The target was a nuclear transport factor 2 family protein from Luteococcus.

Target sequence: MTGLEQEGAGEQQELVELNRRIGEAESAADRDFFEALLCEQFVMQRPTGRLDDRAALLDGLATGAVRRTEQVKVQTFGERRAVVTCLVTKWQETEGGATGPGADAACFHNLRVFIRDGHAAPWRLLAWLNEPHPTR

Starting binder sequence: MSEEEEEEERIIMMLLKFLLAILQDKNPKIKVKNKKVIKAILEFLKEEGPNGSEVIESVIKKIEKFLKK

Computed backbone of the complex, before any changes:
């Protein structure tokens, strides 16, 4: 049983790091990252309720926003499925290099569904739900 | 309700809103394209929901009934 407990903790850490990386990759408009991450059948629900597919996410990547990912929570289901929730605060990069979110920051509750072919396979993002989070 | 129960309810409501959006989209390609996603999310809900939550079970049954239309 010892190996299972350690493997479970490693999976959780792997997914926590992956989900922090997603926010960074969005802000960097890192197309290669998402091309490797997204399932072919990926679907995303935008905060407006609009459904975007893999192509729409990839084509919509843009720089200019800064993101902070917090409160990453992982639930795994067997070795092949996981659900992750997190809180993402998004604000615009400023000319002076100002840090931290201002009054224009937006906050979103994220839910992401991951799948993989087995414990040795990389996690792939199947679905991504966004909704507005009540202001701070 | 505990903070854990409130978070679980929010996750379920987000997933339900998402599934309904896919199933009710005017573009018929959205349903066909996303069938695997719907099934994957439903399987997640079944594993969490049967854990004693009547709300989750009721919601799962409604989604299953809707999918059979």
């Amino acid at each position: 049983m010892t190996g299972l407990e350690q493997e479970g903790a490693g999976e959780q850490q792997e997914l926590v790091e992956l989900n922090r990386r997603i926010g960074e990759a969005e802000s960097a408009a890192d197309r290669d990252f998402f091309e490797a991450l997204l399932c072919e059948q990926f679907v995303m629900q935008r905060p407006t309720g609009r459904l975007d597919d893999r192509a729409a996410l990839l084509d919509g990547l843009a720089t200019g926003a800064v993101r902070r990912t917090e409160q990453v929570k992982v639930q795994t289901f067997g070795e092949r499925r996981a659900v992750v929730t997190c809180l993402v605060t998004k604000w615009q990069e400023t000319e002076g290099g100002a840090t931290g979110p201002g009054a224009d920051a937006a906050c979103f509750h994220n839910l992401r569904v991951f799948i993989r072919d087995g414990h040795a396979a990389p996690w792939r993002l199947l679905a991504w739900l966004n909704e507005p989070h009540p202001t701070r | 309700m505990s903070e854990e129960e409130e978070e679980e309810e929010r996750i379920i409501m987000m997933l339900l809103k998402f599934l309904l959006a896919i199933l009710q989209d005017k573009n018929p390609k959205i349903k066909v394209k996303n069938k695997k996603v719907i099934k994957a999310i439903l399987e997640f809900l079944k594993e969490e929901g049967p854990n004693g939550s009547e709300v989750i079970e009721s919601v799962i049954k409604k989604i299953e009934k809707f999918l059979k239309k």

All structures and binding outcomes described here were computed predictions, and none was measured experimentally.

## Mutant 1

Per the model, K17R with F18M probably left recognition of the target intact, and the starting design remained the parent. Binder R17 preserved the salt bridge to target E131. Binder M18 retained the ring's contacts with target V43, A127 and L129 but exchanged Q45 and L51 for M44, suggesting that a flexible hydrophobic chain could serve here.

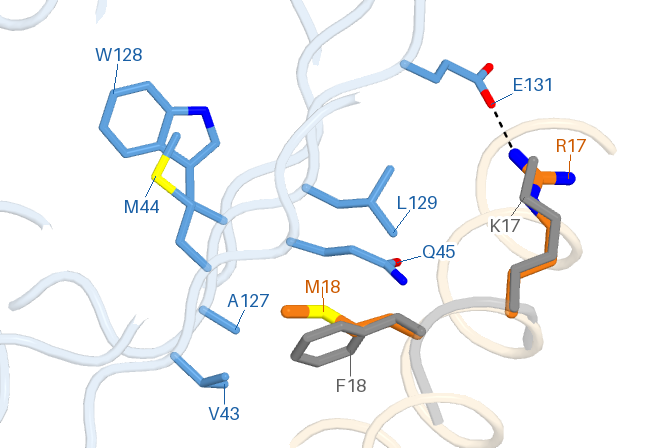
F18M and K17R near target V43, L129 and E131, with old side chains gray, new ones orange and target residues blue. Here and below, any dashes link polar atoms that lie close in one sampled model; the discussion ignores those that don't recur across predictions.

## Mutant 2

L15V with F18L was predicted to bind more loosely than the parent and was dropped. Binder L15 had rested against target L111, and binder F18 against target V43, Q45, L51, A127 and L129. The mutant could not be placed reliably; shrinking both first-helix side chains may have left this largely hydrophobic surface poorly covered.

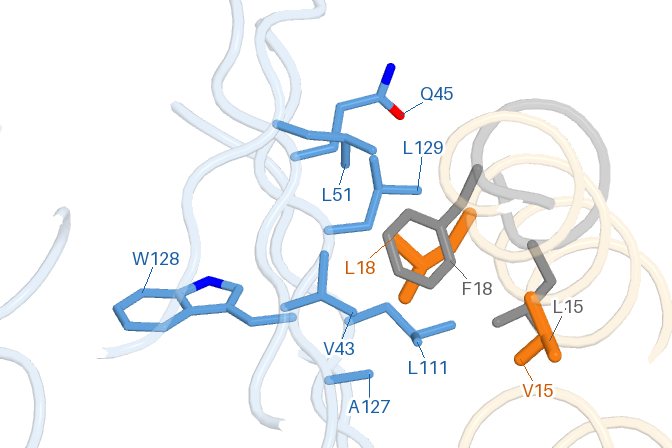
F18L and L15V with target V43, L51, L111 and L129.

## Mutant 3

When modeled together, E7Q, I22S, K36S and V37A appeared to impair binding and were not kept. In the parent, binder E7 hydrogen-bonded to target H109, while binder I22, K36 and V37 lay along target Q41, V43, L51 and L126. No dependable complex emerged, so lost hydrophobic bulk was only a possible cause.

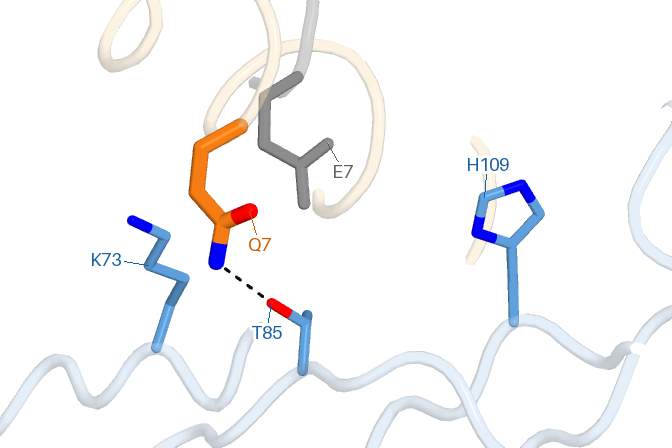
E7Q with target K73, T85 and H109.

## Mutant 4

According to the model, K17E with F44Q probably preserved recognition, and the parent stood. Binder E17 lost the salt bridge to target E131, which therefore seemed dispensable. On the second helix, Q44 still lay against target F77 but met R81 in place of V83.

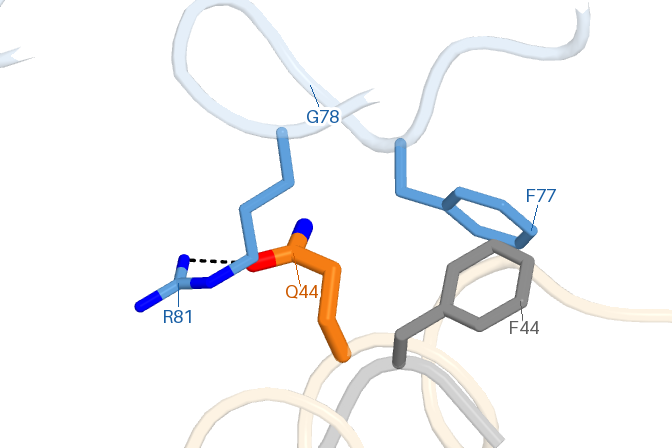
F44Q near target F77, G78 and R81, with the old binder superposed on the new pose.

## Mutant 5

E4K with A21R registered as probably tighter in the prediction, and this mutant became the parent. Binder A21 had only grazed target Q45 and L51, whereas the longer arginine reached target Q45 and G49 and hydrogen-bonded to the G49 backbone. Binder position 4 made no stable contact in either form, so A21R was the likelier contributor, although it was not isolated.

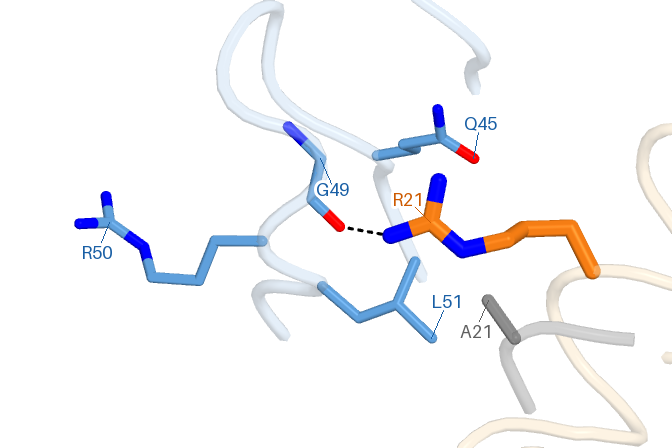
A21R with target Q45, G49 and L51.

## Mutant 6

The modeled pair I12M and L15W appeared to impair binding severely and was discarded. Binder I12 had contacted target F77, and binder L15 target L111. The mutant had no reliable bound arrangement, possibly because tryptophan was too large for the space over L111.

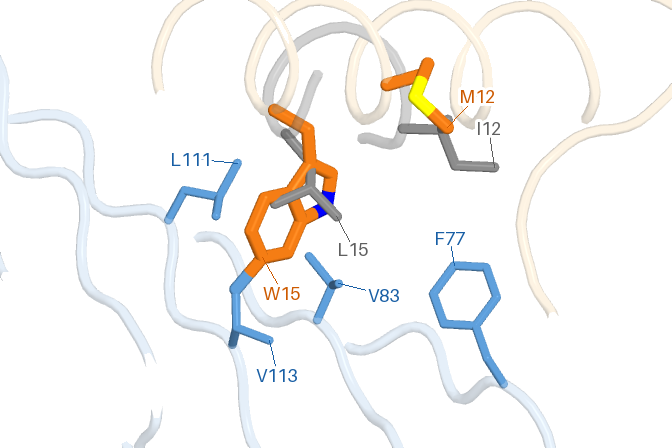
L15W and I12M with target F77, V83 and L111.

## Mutant 7

Per the model, E7Q, E8K, D25R and E47D probably impaired recognition, so the parent was retained. Binder Q7 traded a salt bridge with target K73 for a hydrogen bond to T85, and binder K8 scarcely reached target Q75. The shorter binder D47 lost the bridge to target R81. Poorer pairing with the target's basic residues may have contributed.

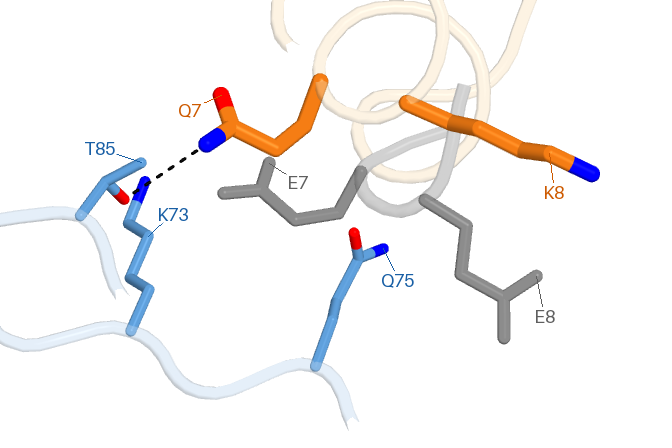
E7Q and E8K with target K73, Q75 and T85.

## Mutant 8

R21W with L45F was predicted to be far looser than the parent and was rejected. Binder R21 had hydrogen-bonded to the target G49 backbone, and binder L45 had leaned on target F77. The bulky rings may have fitted poorly, but no trustworthy structure was available to show this.

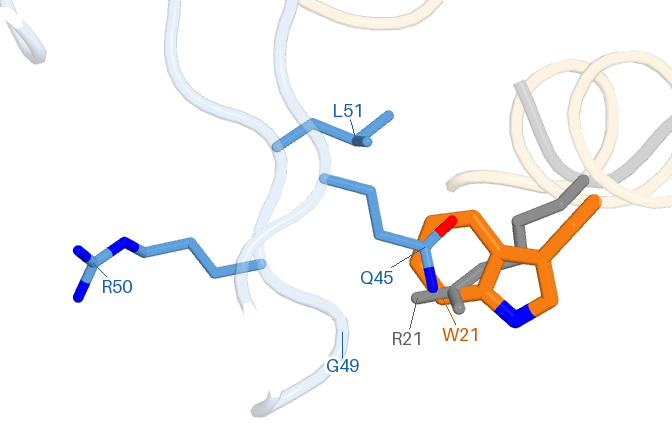
R21W with target Q45, G49 and L51.

## Mutant 9

Modeled together, R10K and F44I appeared to enhance binding, and both were carried forward. Binder I44 kept contact with target F77, R81 and V83 but not V113, so a branched aliphatic chain seemed sufficient there. Neither residue at binder position 10 engaged the target steadily. Elsewhere, binder M14 regained target L129 and binder K17 bridged to target E131, though neither edit could be credited alone.

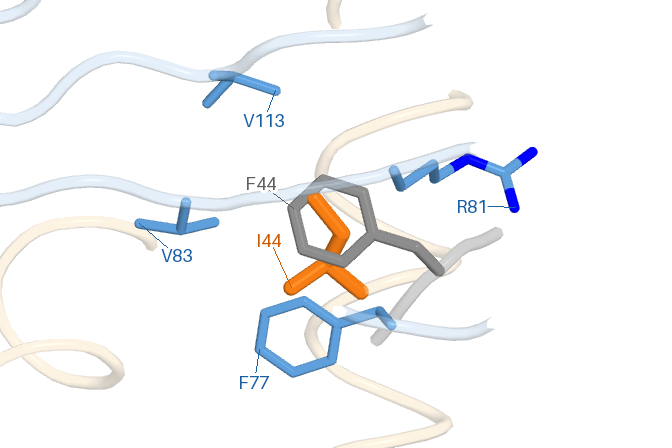
F44I near target F77, R81, V83 and V113, with the old binder superposed on the new pose.

## Mutant 10

The model indicated that L15I, K33R, E48L and N51E probably enhanced recognition, and all four entered the parent. Binder L48 lay on target F77 as the glutamate had, plausibly giving the ring a better nonpolar partner. Binder I15 and R33 made lighter contact than their predecessors, and E51 made none consistently. Binder E7 also gained a hydrogen bond to target T85, leaving the source of the improvement uncertain.

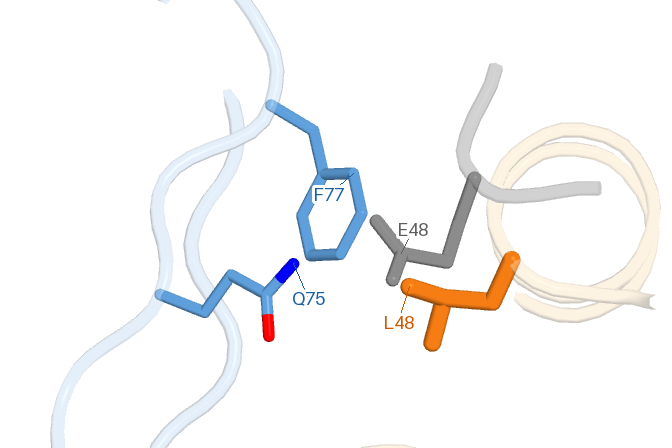
E48L with target Q75 and F77.

## Mutant 11

E7L with R21E was probably indistinguishable from the parent in predicted binding and was not adopted. Binder L7 stayed against target K73 and T85 without the hydrogen bond. Binder E21 touched target G49 and L51 but lost the backbone bond. New contacts, including a salt bridge from binder K10 to target E131, may have compensated.

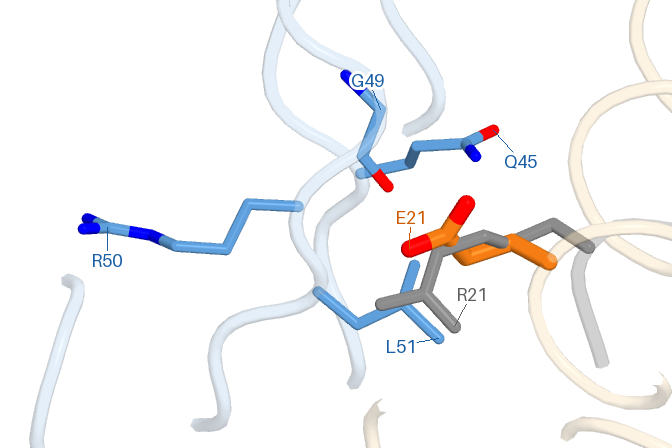
R21E with target Q45, G49, R50 and L51.

## Mutant 12

As modeled, E7D with F18L appeared to leave binding unaffected, and the parent was unchanged. Binder D7 formed a salt bridge with target K73. Binder L18 kept only target L129 among the ring's partners, while binder I15 and I22 gained target L111 and L51, respectively. An aromatic residue at position 18 thus seemed unnecessary in this background.

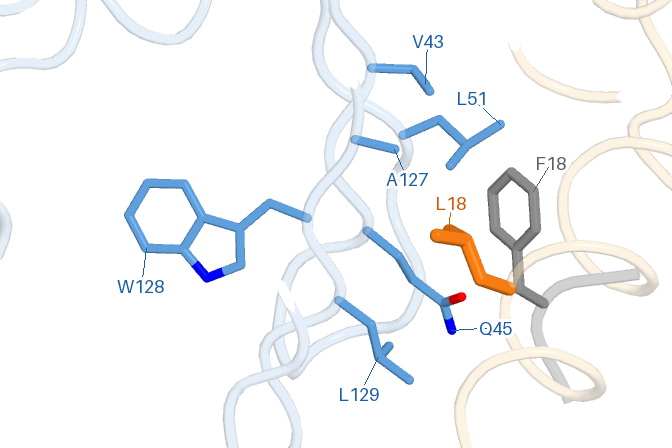
F18L with target V43, Q45, L51 and L129.

## Mutant 13

Per the model, I11T with F18H probably impaired recognition greatly, and neither edit was kept. Binder I11 had covered target V83, T85 and L111, and binder F18 target V43, Q45, L51 and L129. The mutant's placement was uncertain, but polar groups would be expected to be costly to bury against these mostly nonpolar strands.

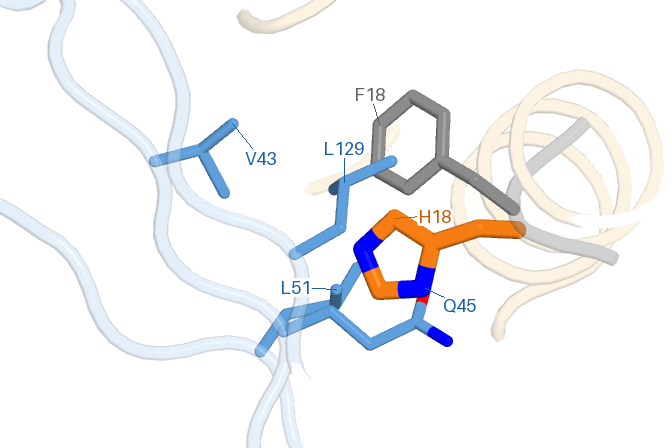
F18H near target V43, Q45, L51 and L129, with the mutant superposed on the parent's pose.

## Mutant 14

K10M, N34H, E43R and L48H gave far looser predicted binding and were set aside. Binder E43 had paired with target R81, and arginine put a like charge there instead. Binder H48 offered target F77 a more polar partner. Either change may have outweighed the new hydrogen bond from binder H34 to the target Q41 backbone; binder M10 simply maintained contact with target H109.

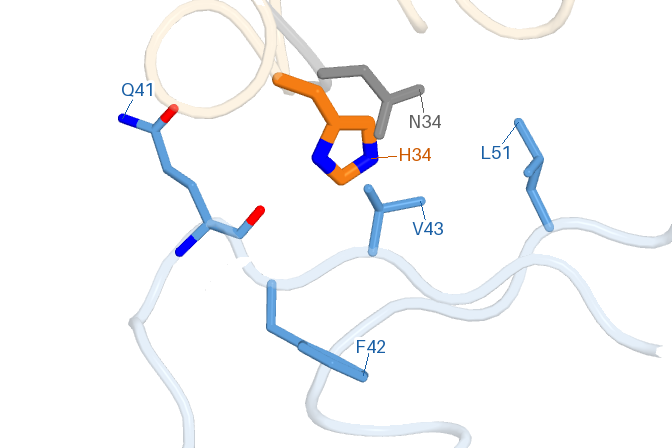
N34H with target Q41, F42 and V43.

## Mutant 15

The modeled combination of E7H, I11L, M14Y and I44Y appeared to weaken binding sharply and was dropped. Binder M14 had sat among target H109, L111, L129 and E131, and binder I44 against target F77, V83 and V113. No credible complex was obtained. Because position 44 had accommodated a ring before, crowding at positions 11 and 14 was a plausible but untested cause.

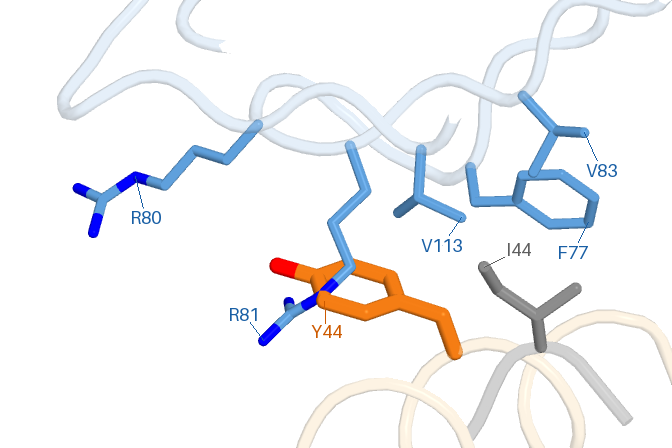
I44Y near target F77, R81, V83 and V113, with the mutant superposed on the parent's pose.

## Mutant 16

According to the model, I30L with A40T probably enhanced recognition, yielding a new parent. Binder A40 had hardly reached target R81 and L126, whereas the larger threonine settled against both, perhaps filling a gap. Binder L30 touched target L51 more lightly than isoleucine had. The effects of the two edits were not separated.

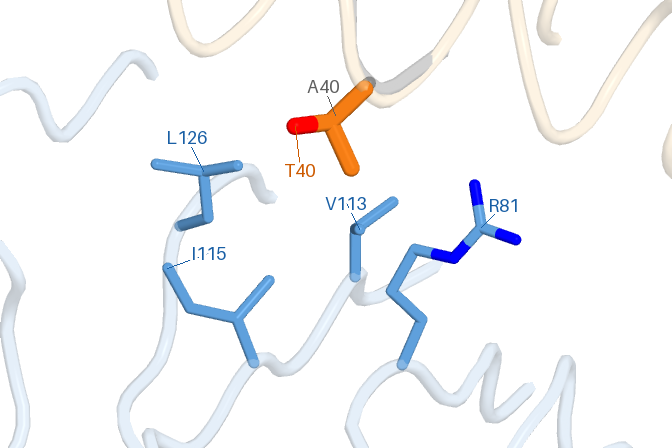
A40T with target R81, I115 and L126.

## Mutant 17

E7K, K10P, I11M and I22R were computed to bind far more loosely and were discarded. Binder K7 and P10 lost the salt bridges to target K73 and E131, respectively, and binder M11 lost target L111. Proline may also have distorted the first helix. Binder R22 gained a hydrogen bond to the target M44 backbone, apparently too little to compensate.

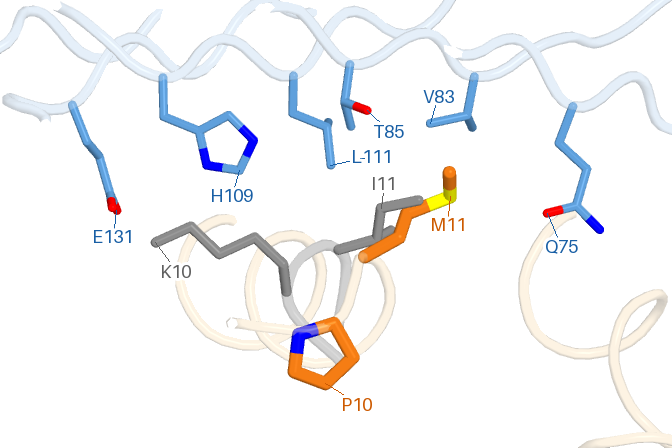
I11M and K10P with target V83, T85, L111 and E131.

## Mutant 18

When modeled, E7Y with E43K appeared to impair binding, and the parent was retained. Binder Y7 hydrogen-bonded to target T85 and the K73 backbone but gave up the salt bridge. Binder K43 replaced an attraction to target R81 with a like charge, suggesting repulsion as in mutant 14.

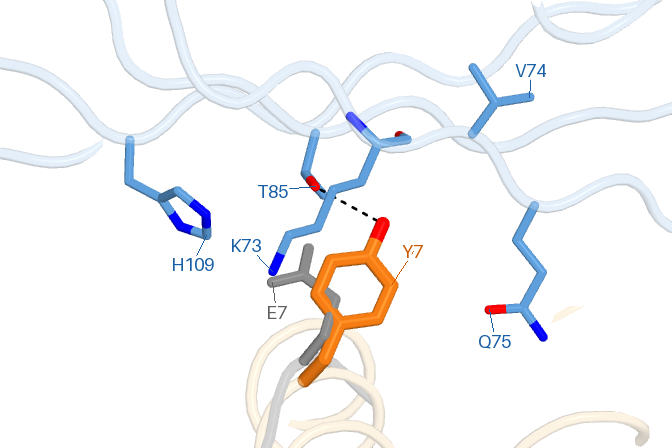
E7Y with target K73, Q75 and T85.

## Mutant 19

Per the model, K17R with V37T probably enhanced recognition, and both edits were kept. Binder T37 retained valine's packing against target V43 and L126 and added a hydrogen bond to the Q41 backbone. Binder R17 maintained the bridge to target E131. The added bond was a reasonable explanation, although V37T was not tested alone.

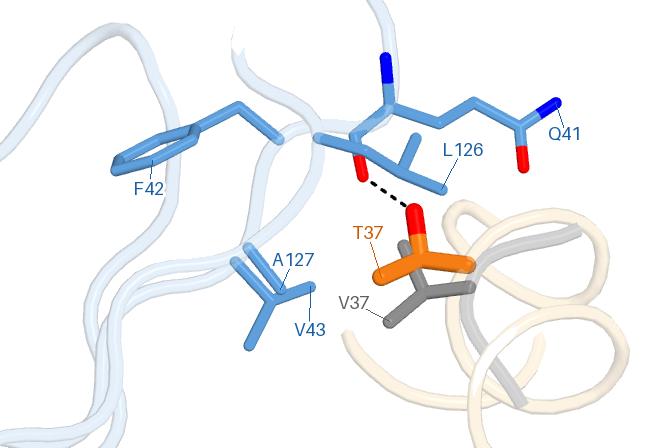
V37T with target Q41, V43 and L126.

## Final design and target preferences

Mutant 19 was the best design overall, with far better predicted binding than the start. It carried E4K, R10K, L15I, K17R, A21R, I30L, K33R, V37T, A40T, F44I, E48L and N51E.

Final binder sequence: MSEKEEEEEKIIMMILRFLLRILQDKNPKLKVRNKKTIKTILEILKELGPEGSEVIESVIKKIEKFLKK

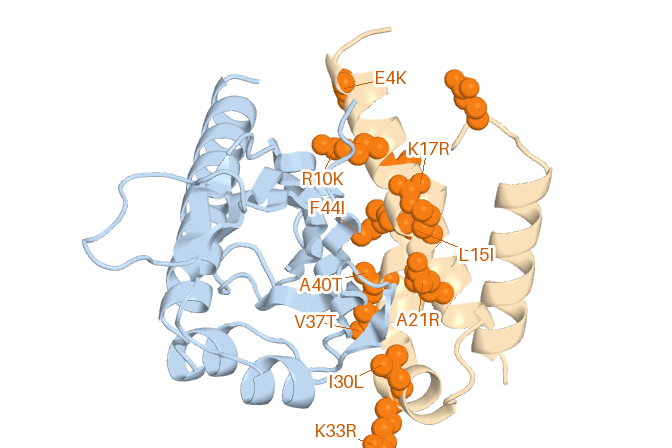
The final complex, with the target pale blue, the binder pale orange and side chains that differed from the start as orange spheres.

The predictions, all based on combined edits, favored two helices presenting hydrophobic side chains to the target's strands. On the first, binder I11, M14 and F18 covered target V83, L111, L129, V43 and L51, with methionine or leucine also tolerated at position 18. On the second, binder I44 and L48 lay against target F77, and threonines at 37 and 40 suited the surface around target L126.

Around this core, the favored designs placed acids at binder position 7, facing target K73, and at 43 and 47, near target R81. Binder arginines at 17 and 21 reached target E131 and G49, although the charges at 7, 17 and 21 each appeared replaceable. The predictions disfavored combinations with a positive charge at binder position 43, polar residues at both 11 and 18, large aromatics at 14, 15 or 21, or proline within the first helix.